Residue replacements in a minibinder against a GAF domain-containing protein

The target is a GAF domain-containing protein from Lactobacillales.

Target sequence: MKGKNKRIQNEIDQLRVTLAVDFVGLALSTKQPSSHKKEIRWHYVSGNTSQRYQKIVLQIGHGFAGIVWRTGRQLQEYHLEVKTAEELLEYPIAIAEDLKSVVVQPVMKEDEMLAVLLVGYRSVNQLTPALGEYLVGVADAWCDWLGESDE

Starting binder sequence: NKKHLNPDELLSLFKSFLKKNPDDDEELFEFFVDFFKLYGKGNEKNRKFIIRLFGAFFPDDPDYIKEFKEKIQ

In silico complex, binder last:
């Protein structure tokens, strides 16, 4: 199943180039054997400036990916640069990758959350509504193959 | 030495550190210890912010968590 990992990474790398965004991340959940709670982690990234994304662990309802995992609704932040430090603590990926704006898209199949896709810019005033609309289409295309066995 | 930085300024310093030192956990840990010593002692708002920021970047590191707690006492 290393082929699926390579496909995911290739799709994310291609998406970053196609959209001309600075950062792409795909968050997935795992259930710890010793815990009833799901953990959400950034399993695949492109355009990252470090490996710090590997340290981030989110719970449902917390962080960009955790919030979208709970709501099933796209989240957009146009101006992260105007948030206070305390507000940004909720979004450690934005701190680690110095993001100024993001679109966070659920990838769902038949009401099941499969993954959360984030795209982001490091420069101010780059995000447009068209990007959010485009990501809906990406999620629709990805849910069919991303949800196949080996997650 | 008393410092009058607020959490927004502390975050700016942290981001600058991350850009210069992207992947060395030991250097990041030492940064957090110094960060607390300089800005967290005697300032409850900064103490809370620094502890939360540490938790965001060392969530699953029990040895680092234990050592950090000992060093900030």

Every structure and outcome described here comes from computation, and none from measurement.

The first mutant combines N21F, K45R, R52K and P59A. In the starting binder, Asn21 makes a backbone hydrogen bond to target Arg52, Lys45 grazes target Glu86, the binder's own Arg52 rests on target Leu89, and Pro59 lies against target Lys55 and Val57. The predicted hold on the target becomes tighter. Arg45 forms a salt bridge with Glu86, Lys52 keeps the Leu89 contact, Ala59 stays against Val57, and Phe21 has no lasting partner. Binder Phe49 also gains target Glu86, and binder Phe57 gains target Ile56 and Pro92. The new charge pair and aromatic packing may both help, although no replacement can be credited alone. All four are carried forward.

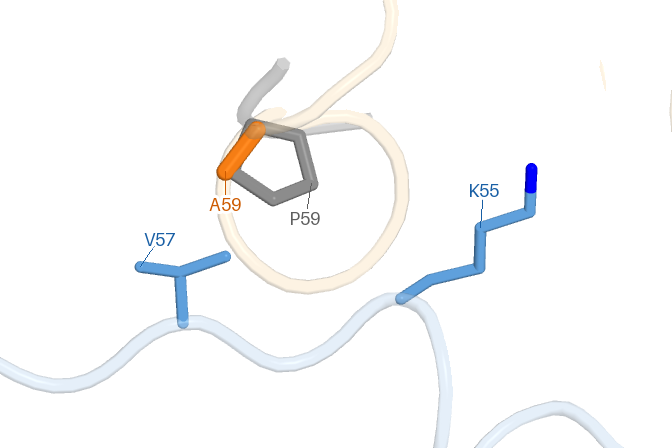
P59A beside target Lys55 and Val57, with the old side chain gray, the new one orange and target residues blue. Each close-up shows one of several predicted models, with close polar atoms joined by dashes; some don't hold up in repeat predictions, and the text doesn't count them.

The next mutant carries D23S, D24Y, D25Y and A56Y. Binder Asp23 contacts target Ser50 and Gln51, Asp25 pairs with target Arg52 and Lys55, and Asp24 and Ala56 only skim the target. In silico, affinity declines sharply relative to the best design so far. No reliable bound arrangement emerges, so contacts cannot explain the loss, but removing three acids near a basic patch is a plausible cause.

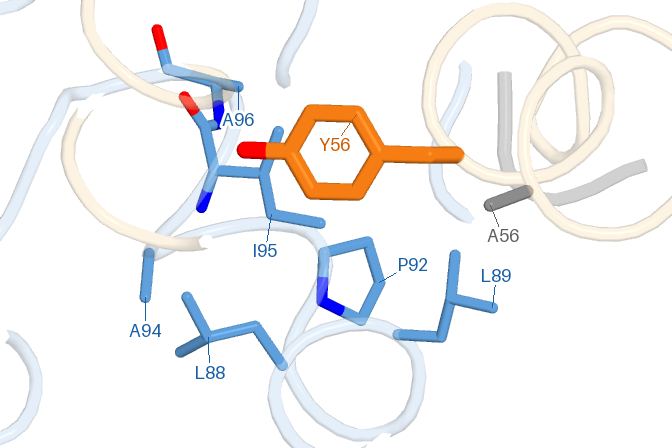
A56Y, overlaid on the earlier design's pose, with target Leu89, Pro92 and Ile95.

K15N, L28W, F49I and A56L are tried together. Binder Lys15 contacts target Ile95 and Asp98, Leu28 rests on target Arg52, Phe49 covers target Ala85, Glu86 and Leu89, and Ala56 has only glancing contacts. Predicted binding moves steeply downward. Asn15 trades the Asp98 salt bridge for a hydrogen bond, Trp28 stays on Arg52, Leu56 reaches target Leu89 and Pro92, and Ile49 retains only Leu89. Reduced coverage by position 49 may contribute, though its effect is not separated here.

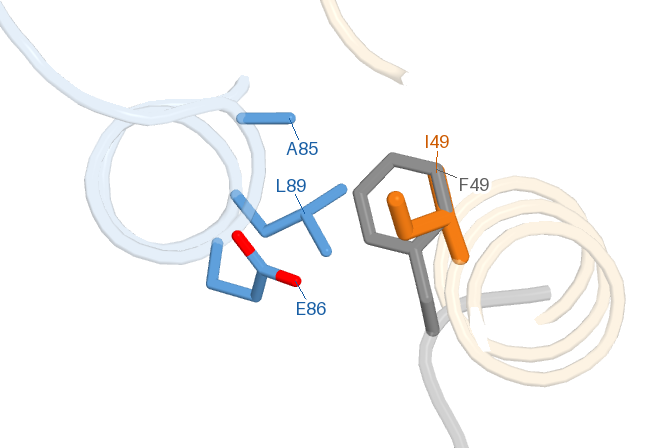
F49I with target Ala85, Glu86 and Leu89.

L28A shortens a leucine in the binder's second helix that lies against target Arg52. The modelled hold is neither tighter nor looser, and the replacement is not kept. Ala28 scarcely reaches the arginine, which suggests that the leucine's contact adds little.

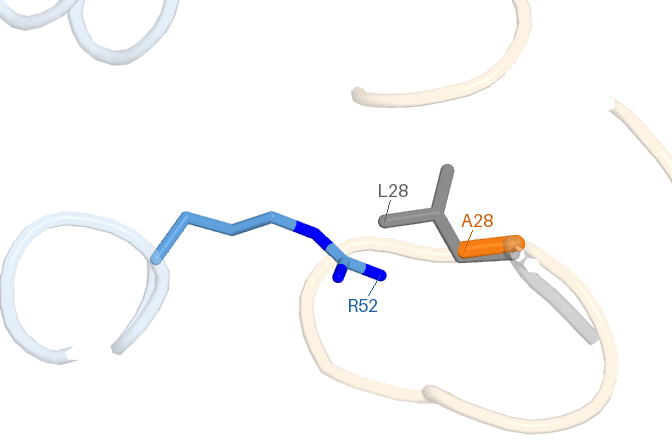
L28A with target Arg52.

F49N replaces the third-helix ring that spans target Ala85, Glu86 and Leu89. Computed affinity falls far below that of the best design so far. Asn49 touches only Leu89, and binder Pro7 and Phe57 lose target Glu86 and Pro92, respectively. A small polar amide probably cannot cover this stretch of target helix as a broad nonpolar ring does, and the earlier Ile49 shows the same narrowed contact.

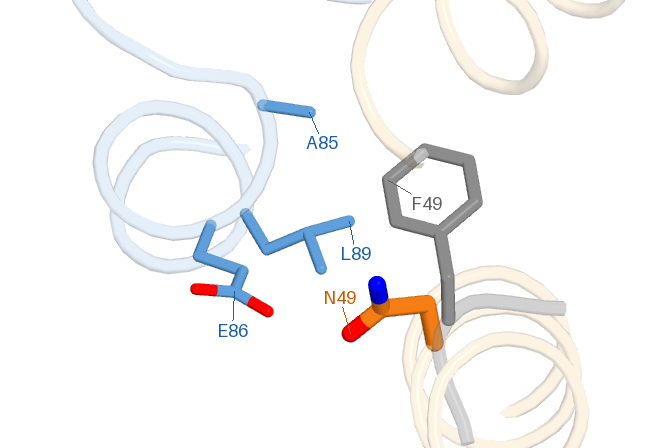
F49N with target Ala85, Glu86 and Leu89.

L18F alters a first-helix leucine that rests on target Arg52. Predicted binding moves upward. Phe18 keeps that contact and extends to target Ala96. Elsewhere, binder Lys52 gains a salt bridge with target Glu90, Ala56 settles on target Pro92, and Phe57 makes a backbone hydrogen bond to target Arg52, while binder Phe14 and Lys15 ease off target Ile95. The ring plausibly fills the space between the arginine and alanine better than leucine does. This mutant becomes the best design so far.

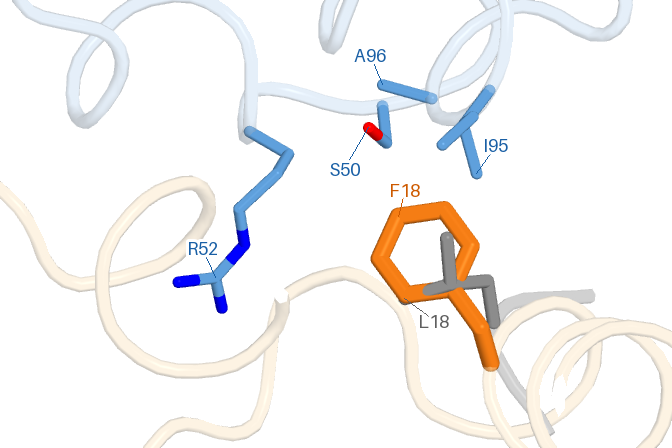
L18F with target Ser50, Arg52, Ile95 and Ala96.

A56Q lengthens the third-helix alanine that now sits on target Pro92. The expected hold on the target stays about the same. Gln56 preserves that packing and adds a hydrogen bond to the backbone of target Leu89. The bond may only repay the cost of ordering a flexible side chain and stripping water from it. Ala56 is retained.

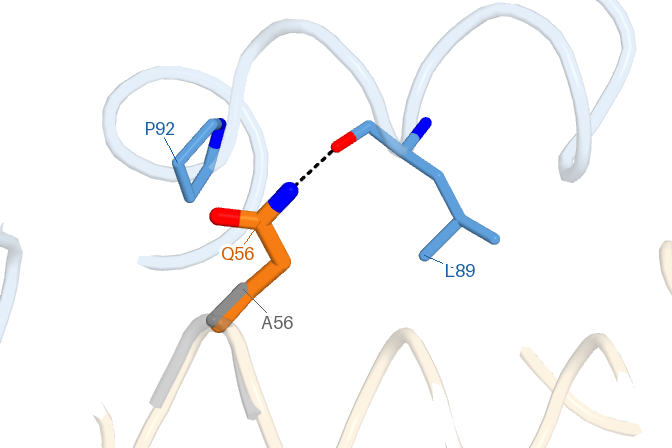
A56Q with target Leu89 and Pro92.

Another mutant combines F18E, I51V, D60E and D61E. Binder Phe18 lies on target Arg52 and Ala96, Ile51 has no stable target contact, and the loop residues Asp60 and Asp61 pair with target Arg41 and Lys55, respectively. In silico, affinity drops greatly. Val51 stays clear of the target and both loop salt bridges survive, but Glu60 sits near the like charge of target Glu39. Glu18 pairs with target Arg52 and gives up Ala96. Lost packing and charge repulsion are both possible causes.

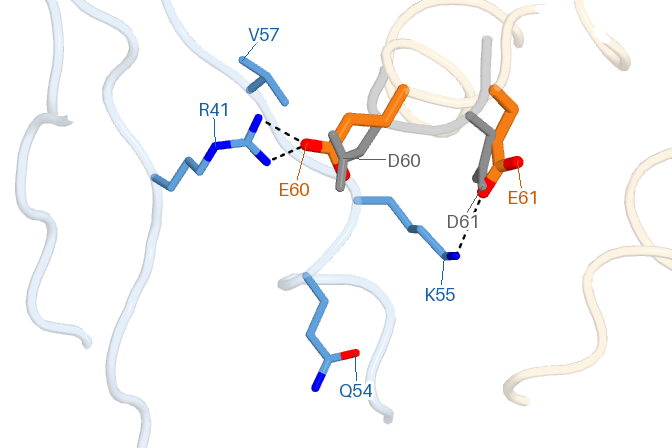
D60E and D61E with target Arg41, Gln54, Lys55 and Val57.

D24N neutralizes a binder loop residue that only brushes target Arg52. Predicted binding shows no clear movement, and Asp24 stays. Asn24 is just as marginal to the interface, so the charge at this position appears dispensable.

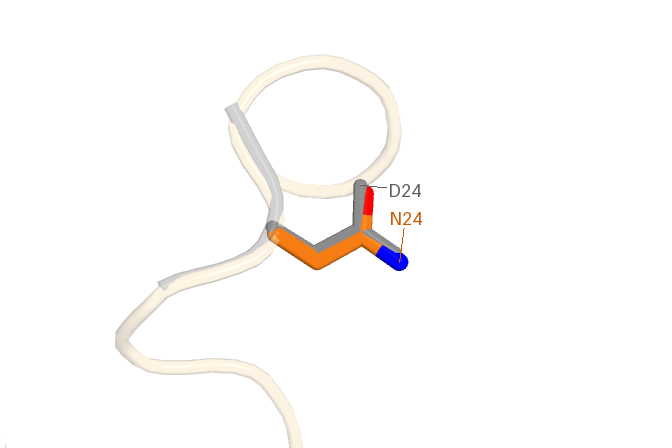
D24N, with no target residue close enough to be drawn.

F18E is then tried alone, placing an acid where the ring meets target Arg52 and Ala96. The modelled hold becomes much looser. Glu18 forms a salt bridge with the arginine, but the Ala96 contact disappears, binder Pro22 loses target Ser50 and Arg52, and binder Ala56 leaves target Pro92. A charge pair apparently cannot substitute for nonpolar packing here. This replacement could by itself account for the decline of the earlier mutant that contains it.

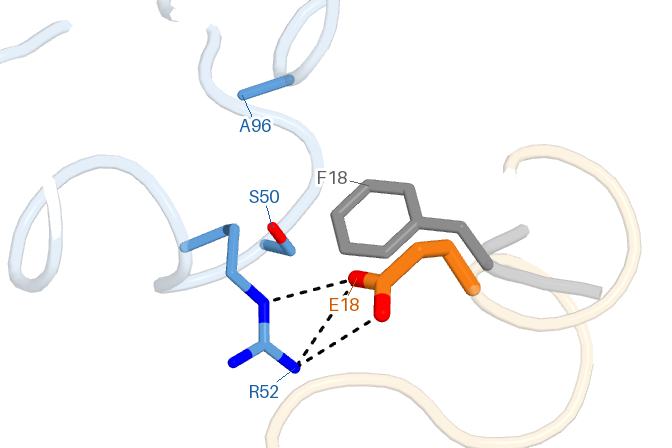
F18E with target Ser50, Arg52 and Ala96.

D25E adds one methylene group to the second-helix acid that bridges target Arg52 and Lys55. Computed affinity declines steeply relative to the best design so far. Glu25 pairs only with Lys55. Binder Phe57 and Ala59 also lose their backbone hydrogen bonds to these two target residues, and Ala59 comes off target Val57. Because the charge is unchanged, the likely issue is geometry, with the shorter aspartate placed to engage both basic residues at once.

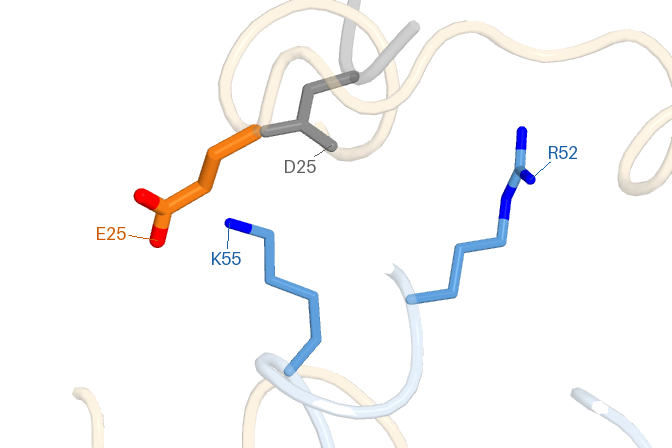
D25E with target Arg52 and Lys55.

F18Y, L28D, R45L and L53E make up the next mutant. Binder Phe18 contacts target Arg52 and Ala96, Leu28 grazes the same arginine, Arg45 pairs with target Glu86, and Leu53 lies against target Leu89. Predicted binding turns sharply downward. The binder cannot be placed with confidence, leaving its new contacts unknown. An acid facing Leu89 and the removal of Glu86's charge partner are both likely to be unfavorable, but the effect of each replacement, including the tyrosine, is unresolved.

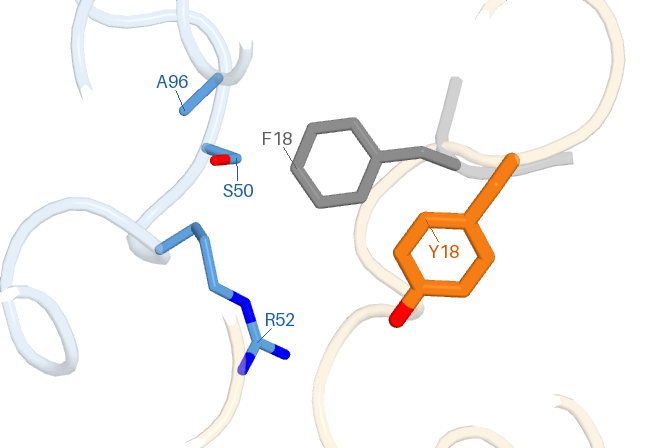
F18Y, overlaid on the earlier design's pose, with target Ser50, Arg52 and Ala96.

F18I exchanges the ring on target Arg52 and Ala96 for a branched aliphatic side chain. The expected hold on the target is looser. Ile18 still rests on the arginine but does not reach Ala96. Binder Phe14 and Lys15 return to target Ile95, while binder Lys52, Ala56 and Phe57 lose the contacts that arrive with L18F. The interface thus resembles that of the Leu18 design, which suggests that nonpolar character is only part of the requirement and that the reach of the flat ring matters too.

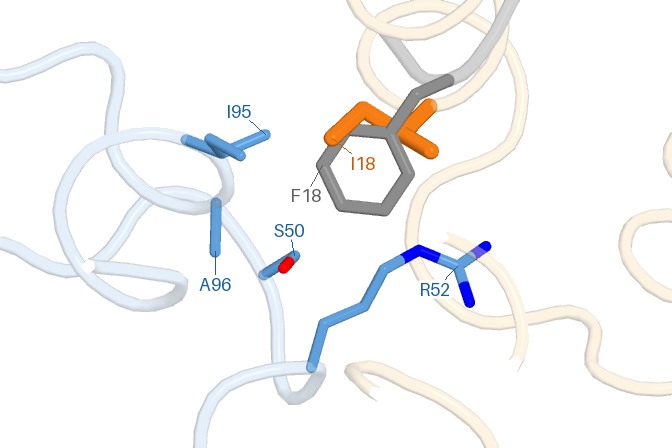
F18I with target Ser50, Arg52, Ile95 and Ala96.

D8E, F14Q, D23E and R45D are introduced together. Binder Asp8 hydrogen-bonds to the target backbone at Ala85, and Asp23 does so at Gln51 and Arg52. Binder Phe14 skims target Ile95, and Arg45 pairs with target Glu86. In silico, affinity falls far below that of the best design so far. No dependable complex is available to show why. Asp45 could repel Glu86, and the longer acids at positions 8 and 23 could overshoot their backbone partners.

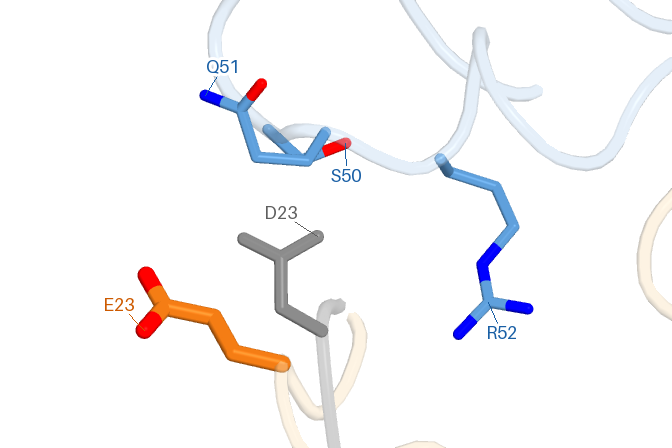
D23E, overlaid on the earlier design's pose, with target Ser50, Gln51 and Arg52.

A further mutant carries D8Y, F18R, D25N and R45Y. Binder Asp8 bonds to the backbone of target Ala85, Phe18 lies on target Arg52 and Ala96, Asp25 bridges target Arg52 and Lys55, and Arg45 pairs with target Glu86. Predicted binding moves strongly downward. The position of the binder is too uncertain for contacts to be read. Asn25 and Tyr45 cannot form the salt bridges of their predecessors, and Arg18 would bring a positive charge next to the target's arginine, so several causes may combine.

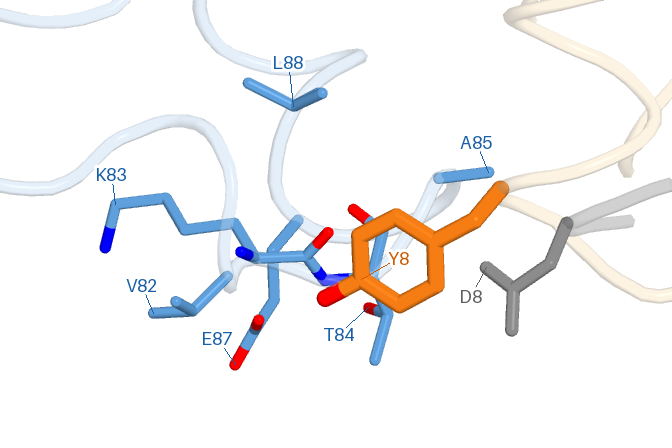
D8Y, overlaid on the earlier design's pose, with target Thr84, Ala85, Glu87 and Leu88.

E26K reverses the charge of a second-helix residue that has no lasting contact with the target. The modelled hold is essentially unchanged, and Glu26 is kept. Lys26 also stays out of the interface, which probably explains why a charge reversal is tolerated directly beside binder Asp25.

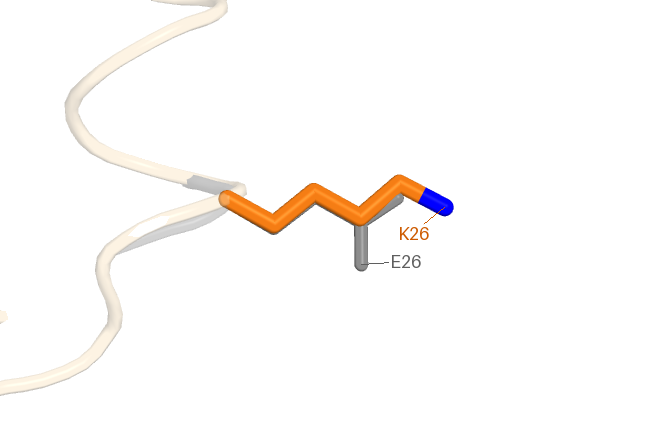
E26K, with no target residue near enough to be drawn.

Q73N shortens the binder's C-terminal residue, which has no regular partner on the target. Computed affinity is on par with that of the best design so far, and Gln73 stays. Asn73 finds no partner either, as would be expected for a conservative replacement outside the interface.

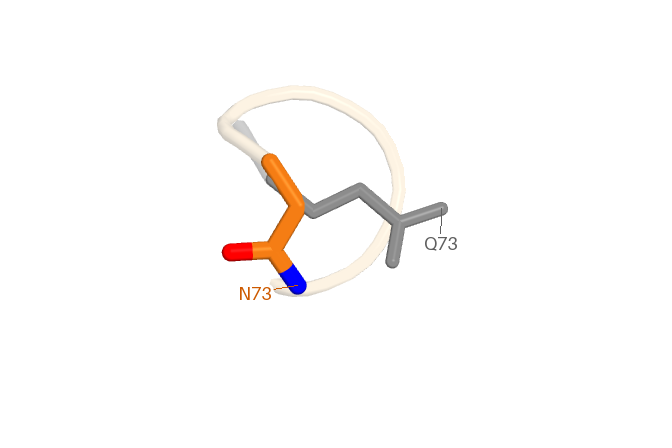
Q73N, with no target residue within drawing range.

L53R places a long basic side chain where a third-helix leucine lies against target Leu89. Predicted binding shifts steeply downward. No trustworthy bound structure results, so the reason rests on chemistry alone. The charged guanidinium group is probably hard to accommodate against a nonpolar leucine. The earlier mutant containing Glu53 is consistent with a position that tolerates charge of either sign poorly, although only the arginine is tested alone.

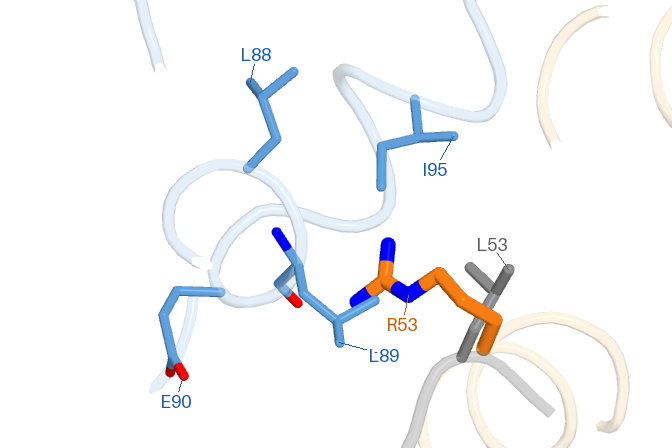
L53R, overlaid on the earlier design's pose, with target Leu88, Leu89, Glu90 and Ile95.

L28K, R45S, A59V and D60Y are tried together. Binder Leu28 brushes target Arg52, and Arg45 pairs with target Glu86. Binder Ala59 shares a backbone hydrogen bond with target Lys55 and rests on target Val57, while Asp60 touches both and pairs with target Arg41. The expected hold becomes far looser. The binder adopts a different pose, in which Lys28 and Ser45 have no stable partners and Val59 only grazes Lys55. Tyr60 makes backbone hydrogen bonds with Lys55 and Val57 and lies against target Ile56 and Pro92. These new contacts apparently do not make up for the two lost salt bridges and the altered fit, though no single replacement can be blamed.

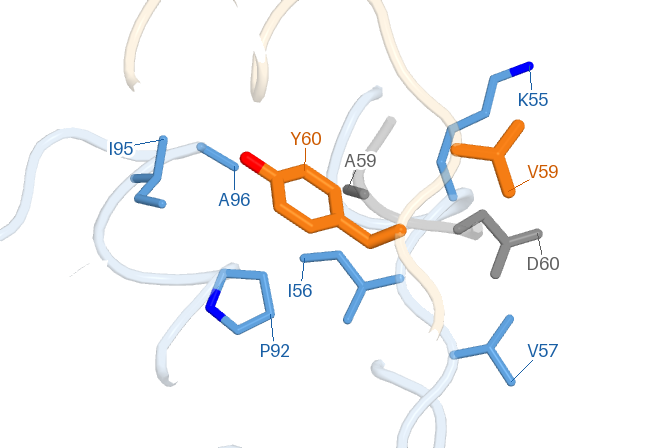
D60Y and A59V, with the old binder overlaid on the new pose, beside target Lys55, Ile56, Val57 and Pro92.

The best design overall is the L18F mutant, which also carries N21F, K45R, R52K and P59A. It is predicted to bind more tightly than the starting binder, and its interface is modelled with confidence.

Final binder sequence: NKKHLNPDELLSLFKSFFKKFPDDDEELFEFFVDFFKLYGKGNERNRKFIIKLFGAFFADDPDYIKEFKEKIQ

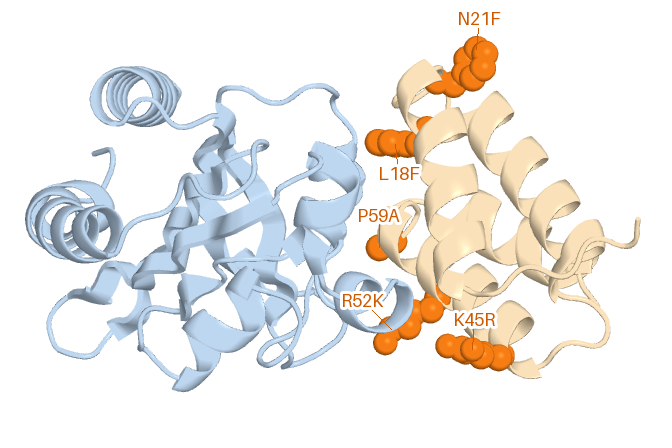
The whole final complex, with the target pale blue, the binder pale orange and the side chains that differ from the start as orange spheres.

The predictions favor a binder that covers the target's nonpolar surface from Ala85 to Ala96 with well-fitted hydrophobic side chains. Phenylalanine is preferred at binder position 18, where it spans target Arg52 and Ala96, and at position 49, where it covers target Ala85, Glu86 and Leu89. Leucine suits position 53, against target Leu89. Binder Leu11 and Phe57 complete this face on target Ile95, although neither is varied.

Around that face, the predictions favor complementary charges of suitable length. The clearest case is aspartate at binder position 25, which engages both target Arg52 and Lys55. Binder Asp60 and Asp61 meet target Arg41 and Lys55, and binder Lys15, Arg45 and Lys52 meet target Asp98, Glu86 and Glu90, respectively, but these pairs are not tested singly. Binder positions 24, 26, 28, 56 and 73 each tolerate the one replacement tried alone. The predictions argue against an acid or an aliphatic side chain at position 18, a longer acid at 25, a small polar residue at 49 and a charged residue at 53.